The site on this staphylococcal PqqD family protein posed a problem of mixed chemistry. Its helices presented acidic side chains interspersed with hydrophobic ones, while the neighbouring strands and loops were largely polar. A binder had to cover the nonpolar patches without stranding charges or hydrogen-bonding groups away from water.

The target sequence: MTLKKNLFVKYRTLNESGFLIKNNQAYQIDEVGILIWENIDGINNEEDIINIVSAKFNKEKKDIESDVKEFIKELYKNKLIE

The starting antibody Fv: VH: EVQLVESGGGLVKPGGSLKLSCTASGFDVELRIMSWVRQTPEKRLEWVAFISGKRGIAYYPDTVKGRFTISRDNAENTLYLQMSSLKSEDTAIYYCARNGFQLPKYWGLGTTLTVSS VL: DIQMTQSPSSLSASLGGRVTITCKASQDIYDKLAWYQHKPGKGPRLLIHYADTLRPGIPSRFSGSGSGRDYSFSISNLEPEDVATYYCLQYSISQSFGAGTKLELK

Modelled complex:
Amino acid sequence: MTLKKNLFVKYRTLNESGFLIKNNQAYQIDEVGILIWENIDGINNEEDIINIVSAKFNKEKKDIESDVKEFIKELYKNKLIE
Amino acid sequence: EVQLVESGGGLVKPGGSLKLSCTASGFDVELRIMSWVRQTPEKRLEWVAFISGKRGIAYYPDTVKGRFTISRDNAENTLYLQMSSLKSEDTAIYYCARNGFQLPKYWGLGTTLTVSS
Amino acid sequence: DIQMTQSPSSLSASLGGRVTITCKASQDIYDKLAWYQHKPGKGPRLLIHYADTLRPGIPSRFSGSGSGRDYSFSISNLEPEDVATYYCLQYSISQSFGAGTKLELK
């Protein structure tokens, strides 16, 4: 199951903070969230994203896996990804 | 495992200062949205400081703006709350928190500040 | 600013019973409503986000519902460990907590 961005969501920075913008709503994300968003490309699945986060921040998968899964679930709930 | 441990609470006279610390493990504080939330003696929860982004941009409600400063030391993986010009209404249990998506998900056990003559 | 009106301020209920707590927002918050449990000596615990979505590991006897400005939280089959203060939090514009509801057993 590959992850795909909603085409109508834009990524913006404001005061060097990252935001996802959908309609009139802004969703602030941190550096980990930015990395996850950048790697949702229609090719990567959830496990690929976990591996990318683990490697980028030099953290064991068991230490970040739950956090990444919950973040992706929130993206679905907010209709930021398909 | 994500853990947050607050310290530095105590008894302070009105007009005094105190610095709270929150040592984090299981994640890097510089990469995450972090906050301080307090519980008043009336059992109300109130947001008091918020820090986010690569450069650590800080936000405060008007009730503490100019008196409280949130900061972090990335080498020590520690979040701080510097409080000055303390008032009796600042008496509370202070919690360190880290956001998941948009809301506080991980919390410490709290540290107590009492402001009293 | 969005004001949250949480009711009741306190509840007393029997083991095995059911309680319901409500939060009303001063404006539409688009289901961006969370419920926290807080016990003395511990940090608040996130139970429900997005009005009705249980976090992993939270028992199904906790539930949330609502939309627009009006939201509810229920605990069924009350157990002794459910004695706590419960808070709603809106996170649509900034963040604001409800005043809390203290739950006690009869």

Residues are numbered sequentially along each chain, and heavy-chain and light-chain always refer to the antibody. All structures and binding changes here were computed, and none was checked by experiment. Each mutant was compared with the parent sequence, the best design at that point.

In the starting model, heavy-chain R32, R98 and K105 converged on the target's D67, and heavy-chain F101 lay against the target's Y27, F71, E74 and L75. CDR-H2 faced the target's E16 and Q28, while the light chain reached Q25, Y27 and the helix running from E70 to N78.

The first mutant, P to L at light-chain position 56, left predicted affinity about the same. This CDR-L2 proline had rested against the target's E70, whereas leucine only grazed it, and light-chain R55 lost its salt bridge to that glutamate. Neither contact appeared to count for much.

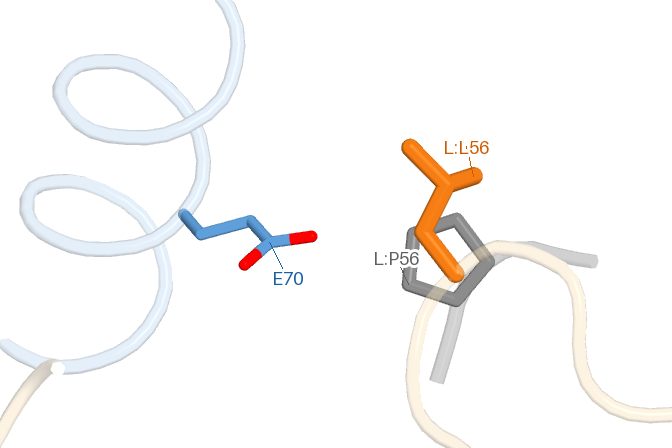
Light-chain P to L at position 56 beside the target's E70, with the old side chain gray, the new one orange and target residues blue. These views use one predicted model apiece and draw its polar contacts as dashes; only those that persist from model to model count as bonds in the text.

Replacing Y with N at light-chain position 30, in CDR-L1, had a neutral predicted effect. Both side chains made only glancing contact with the target's Q25, so the aromatic ring probably had little to give up.

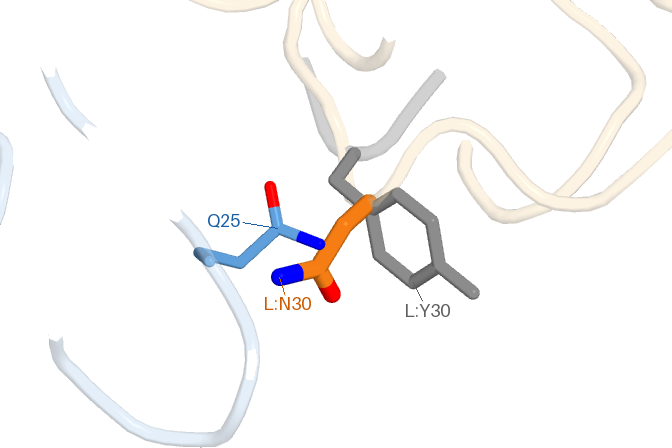
Light-chain Y to N at position 30, with the target's Q25.

With L to W at heavy-chain position 31, the modelled interaction was about as strong as before. Tryptophan kept this CDR-H1 residue's contacts with the target's E31 and F57, including a main-chain hydrogen bond to E31 that needs no particular side chain. Heavy-chain R32 and I33 gained contacts around the target's D30, but heavy-chain S52 lost its hydrogen bond to Q28.

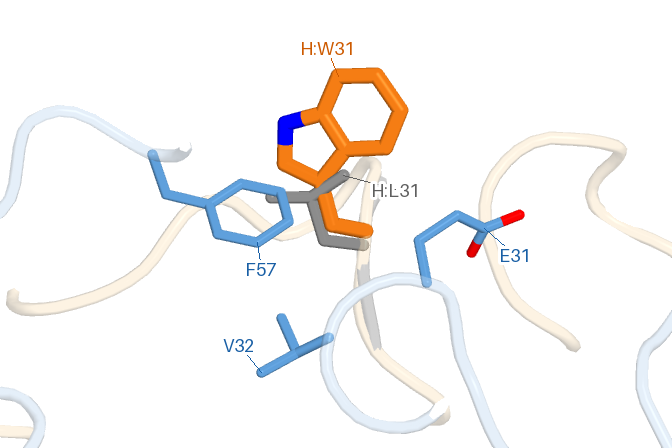
Heavy-chain L to W at position 31, with the target's E31, V32 and F57.

D to T at light-chain position 52 brought neither a predicted gain nor a loss. The CDR-L2 aspartate had only brushed the target's K77, and threonine made no lasting contact, so little was at stake in removing the charge.

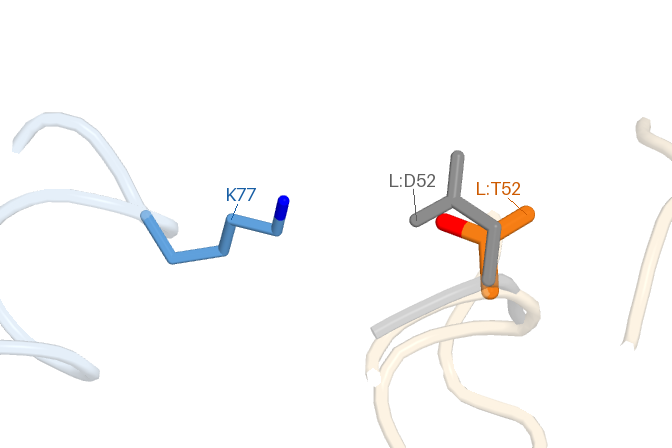
Light-chain D to T at position 52, with the target's K77.

Predicted affinity rose with I to T at heavy-chain position 57. Isoleucine in CDR-H2 had scarcely reached the target's N15, while threonine settled against it and hydrogen-bonded to its backbone. Heavy-chain S52 and Y59 also gained hydrogen bonds to the target's S17, although light-chain R55 lost its salt bridge with E70. A small hydroxyl-bearing residue probably suited this polar loop better than a hydrocarbon. The mutant became the parent sequence.

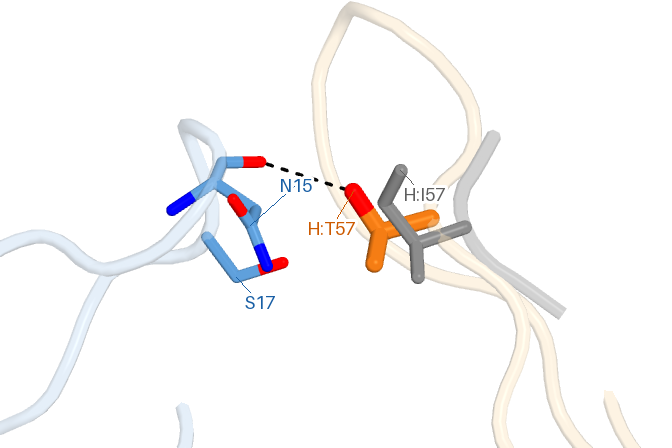
Heavy-chain I to T at position 57, with the target's N15 and S17.

For S to V at heavy-chain position 52, the predicted effect was negligible. Serine had hydrogen-bonded to the target's S17 and Q28, whereas valine, lacking a hydroxyl, only skimmed them and I29. The bond from heavy-chain Y59 to S17 also went, as did a contact between light-chain Y30 and the target's Q25. The contacts did not explain why these losses cost so little.

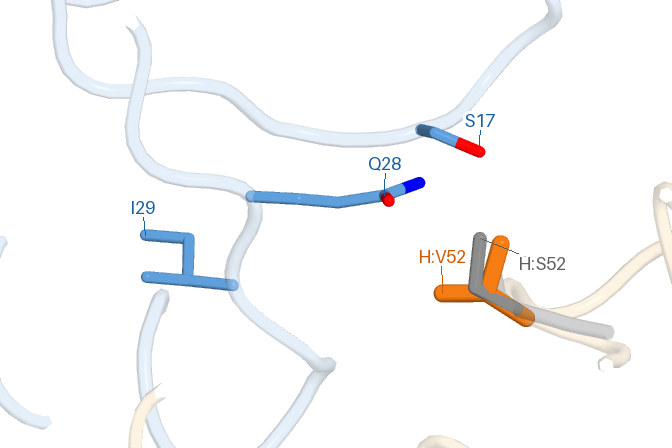
Heavy-chain S to V at position 52, with the target's S17, Q28 and I29.

L to V at heavy-chain position 31 left the modelled interaction essentially unchanged. Valine retained the main-chain bond and the contacts with the target's E31 and F57, and added V32. A few contacts also formed elsewhere, including the salt bridge from light-chain R55 to the target's E70. Position 31 thus seemed to accept hydrophobic residues of quite different sizes.

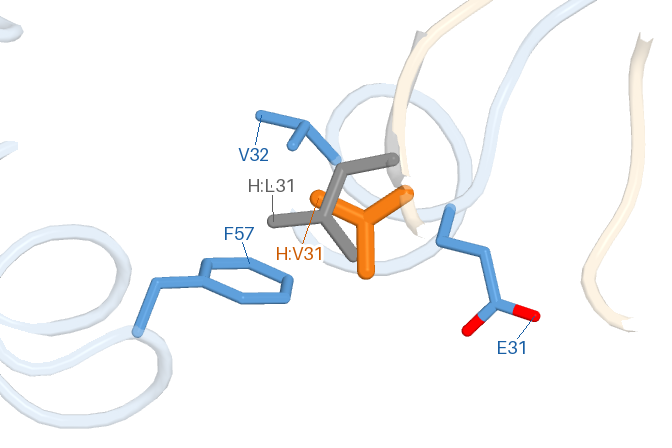
Heavy-chain L to V at position 31, with the target's E31, V32 and F57.

A large predicted loss followed R to N at heavy-chain position 98. The CDR-H3 arginine had formed a salt bridge with the target's D67, and the shorter, neutral asparagine had no persistent partner on the target. Hydrogen bonds from heavy-chain K54, light-chain H49 and light-chain T53 to the target's E31, E74 and K77, respectively, also disappeared, despite some new packing elsewhere. Such scattered losses suggested that the ion pair helped position the whole antibody.

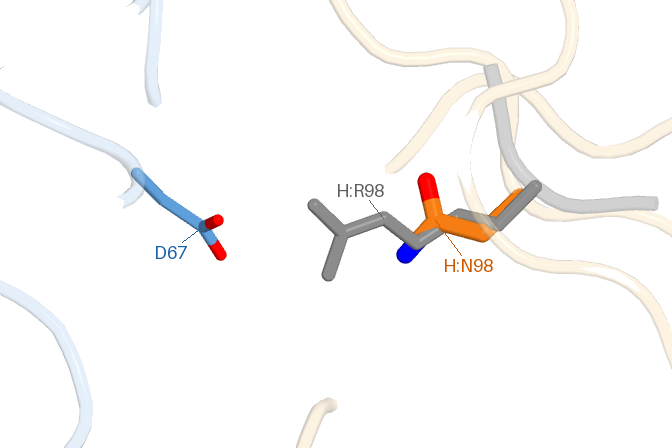
Heavy-chain R to N at position 98, with the target's D67.

Y to D at light-chain position 50 held predicted affinity roughly level. The CDR-L2 tyrosine had leaned on the target's K77 and hydrogen-bonded to its backbone. Aspartate stayed against K77 and bonded to N78 instead, so one polar contact may have stood in for another. Heavy-chain F101 and K105 gained some packing, while heavy-chain Y59 lost its bond to the target's S17.

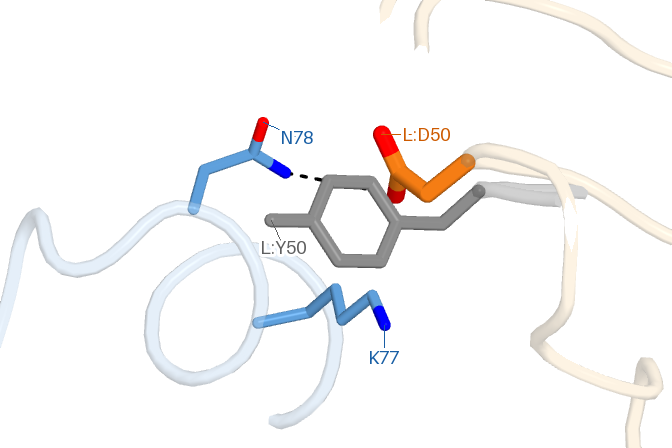
Light-chain Y to D at position 50, with the target's K77 and N78.

The mutant carrying L to E at heavy-chain position 103 gave a predicted gain. Neither residue at this CDR-H3 position made sustained contact with the target, and light-chain Y50 lost its hydrogen bond to the backbone of the target's K77, so the contacts offered no explanation. An indirect effect on the loop's shape was possible but unproven. This replacement joined heavy-chain T57 in the parent sequence.

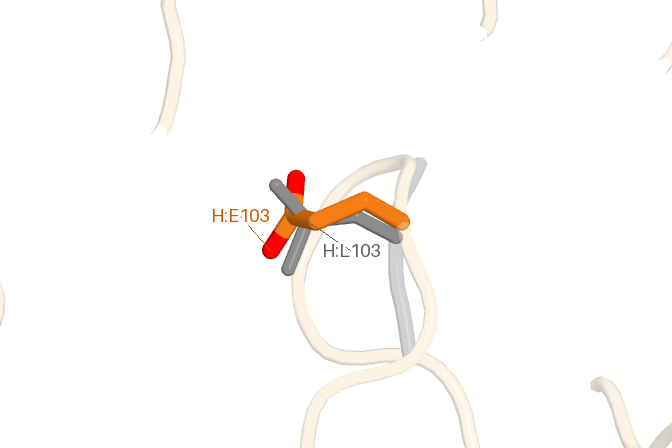
Heavy-chain L to E at position 103, with no target residue close enough to be drawn.

The modelled interaction got weaker with G to T at heavy-chain position 53. Both residues lightly touched the target's E16, S17 and E31, but neighbouring heavy-chain K54 lost its backbone hydrogen bond to E31. Glycine permits main-chain angles that a β-branched residue resists, so threonine may have distorted this part of CDR-H2.

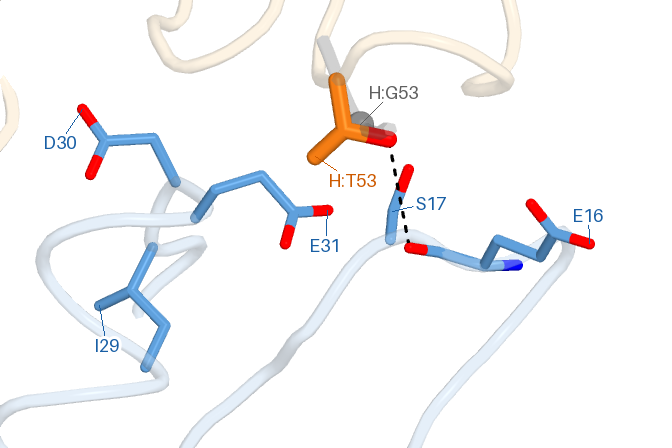
Heavy-chain G to T at position 53, with the target's E16, S17, I29, D30 and E31.

S to V at heavy-chain position 52, now in the updated parent sequence, again made no appreciable predicted difference. Serine's hydrogen bonds to the target's S17 and Q28 gave way to faint contacts. This time heavy-chain Y59 bonded to Q28, and light-chain K32 and Y50 bonded to the target's Y27 and K77. These may have compensated, although the earlier valine mutant had fared similarly without them.

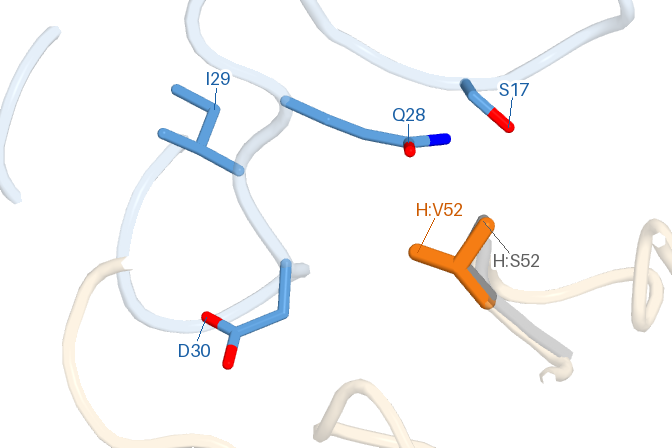
Heavy-chain S to V at position 52, with the target's S17, Q28, I29 and D30.

The predicted effect of K to N at light-chain position 32 was neutral. The CDR-L1 lysine had hydrogen-bonded to the backbone of the target's A26 and lain along Y27, while the shorter asparagine merely grazed Q25. The lysine's contacts were apparently dispensable.

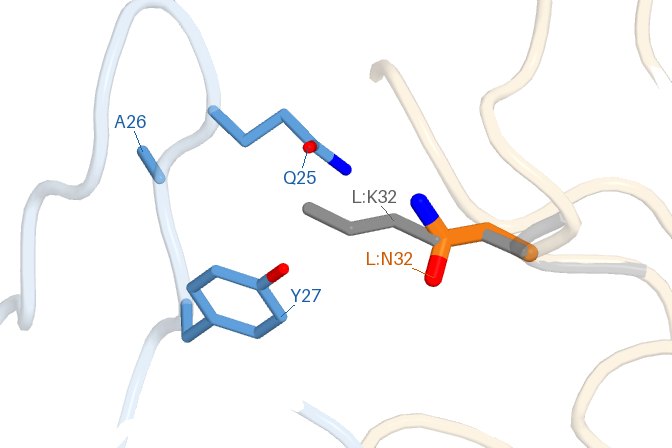
Light-chain K to N at position 32, with the target's Q25, A26 and Y27.

On going from I to W at heavy-chain position 33, predicted affinity fell sharply. Tryptophan in CDR-H1 touched the same target residues as isoleucine, Q28, I29 and D30. However, heavy-chain S52 lost its hydrogen bonds to the target's S17 and Q28, and heavy-chain T57 lost its bond to the N15 backbone. The bulky indole probably wedged CDR-H2 away from the target. Since the serine's bonds had been expendable, their loss was more likely a symptom of poor fit than the main cause.

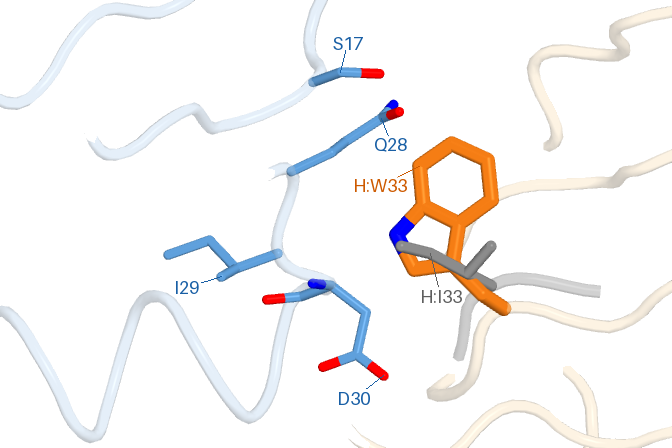
Heavy-chain I to W at position 33, with the target's S17, Q28, I29 and D30.

D to A at light-chain position 52 did not noticeably shift predicted affinity. In this parent sequence the aspartate formed a salt bridge with the target's K77, and alanine made no stable contact. Together with the threonine mutant, this suggested a peripheral ion pair that water could readily replace.

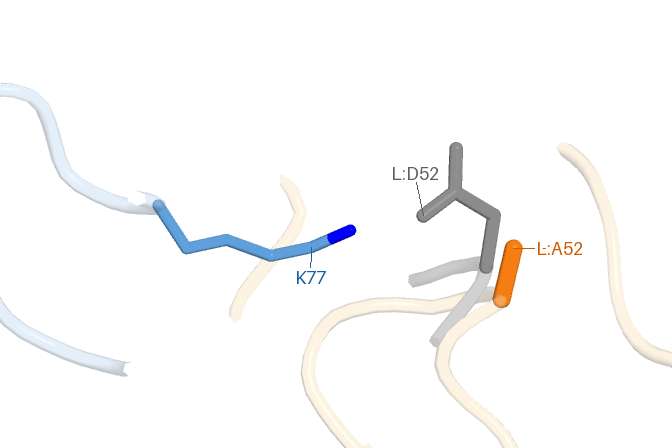
Light-chain D to A at position 52, with the target's K77.

For Q to R at heavy-chain position 102, the predicted effect was negative. The CDR-H3 glutamine had lain against the target's Y27 and hydrogen-bonded to the backbone of Q28. Arginine still bonded to Q28 but gave up the Y27 contact, and adjacent heavy-chain F101 traded the target's L75 for I29. Renewed light-chain contacts with the target's E70 did not make up the difference. The longer, charged side chain probably disturbed the loop's seating on the hydrophobic patch.

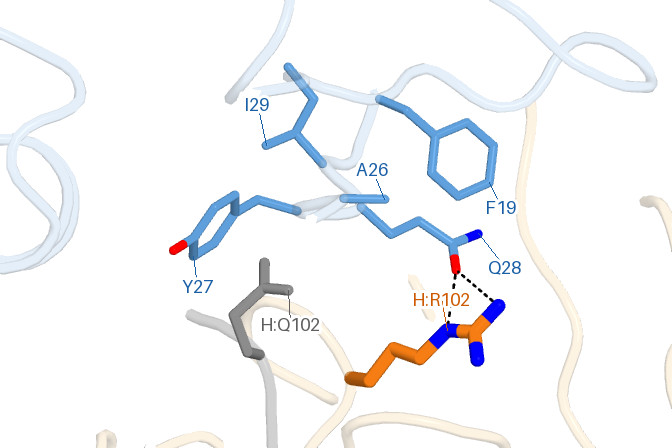
Heavy-chain Q to R at position 102, with the target's F19, A26, Y27, Q28 and I29.

R to Y at heavy-chain position 32 made the modelled interaction stronger. The CDR-H1 arginine had formed salt bridges with the target's D30 and D67 and touched V32. Tyrosine lay against both V32 and D67 and hydrogen-bonded to the latter, while heavy-chain L31 lost its packing against the target's E31. With heavy-chain R98 already pairing with D67, a neutral ring may have relieved crowding of positive charge while still satisfying the carboxylate. This replacement was kept.

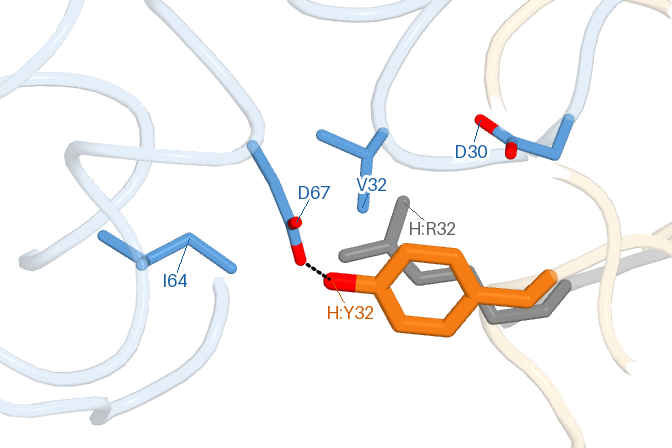
Heavy-chain R to Y at position 32, with the target's D30, V32, I64 and D67.

That mutant was the best design overall. It combined I to T at position 57, L to E at position 103 and R to Y at position 32, all heavy-chain replacements, and showed a large predicted gain over the start, with a confidently modelled interface.

Its sequence: VH: EVQLVESGGGLVKPGGSLKLSCTASGFDVELYIMSWVRQTPEKRLEWVAFISGKRGTAYYPDTVKGRFTISRDNAENTLYLQMSSLKSEDTAIYYCARNGFQEPKYWGLGTTLTVSS VL: DIQMTQSPSSLSASLGGRVTITCKASQDIYDKLAWYQHKPGKGPRLLIHYADTLRPGIPSRFSGSGSGRDYSFSISNLEPEDVATYYCLQYSISQSFGAGTKLELK

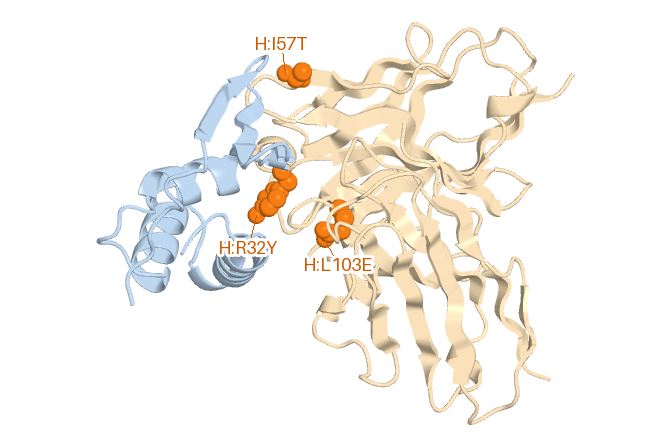
The final complex, with the target pale blue, the binder pale orange and the side chains that differ from the start as orange spheres.

The predictions favored an interface carried mainly by the heavy chain. The target's D67 was best served by arginine at heavy-chain position 98 together with tyrosine at 32, one supplying charge and the other a ring and a hydroxyl. The strand around the target's Y27 and Q28 suited a compact hydrophobic residue at heavy-chain position 33 and a neutral amide at 102. Heavy-chain F101 covered the target's Y27, F71 and L75, although it was never itself tested. In CDR-H2, the models preferred glycine at heavy-chain position 53 and threonine at 57, where a hydroxyl could reach the target's N15 backbone. Glutamate was favored at heavy-chain position 103 for reasons that remained unclear.

The predictions argued against removing the charge at heavy-chain position 98, adding bulk at 33 or 53, or placing arginine at 102. Heavy-chain positions 31 and 52 and every light-chain position tried were tolerant, even when a hydrogen bond or salt bridge was lost. Where a contact sat, and whether it let the neighbouring loops stay seated, appeared to matter more than simply adding contacts.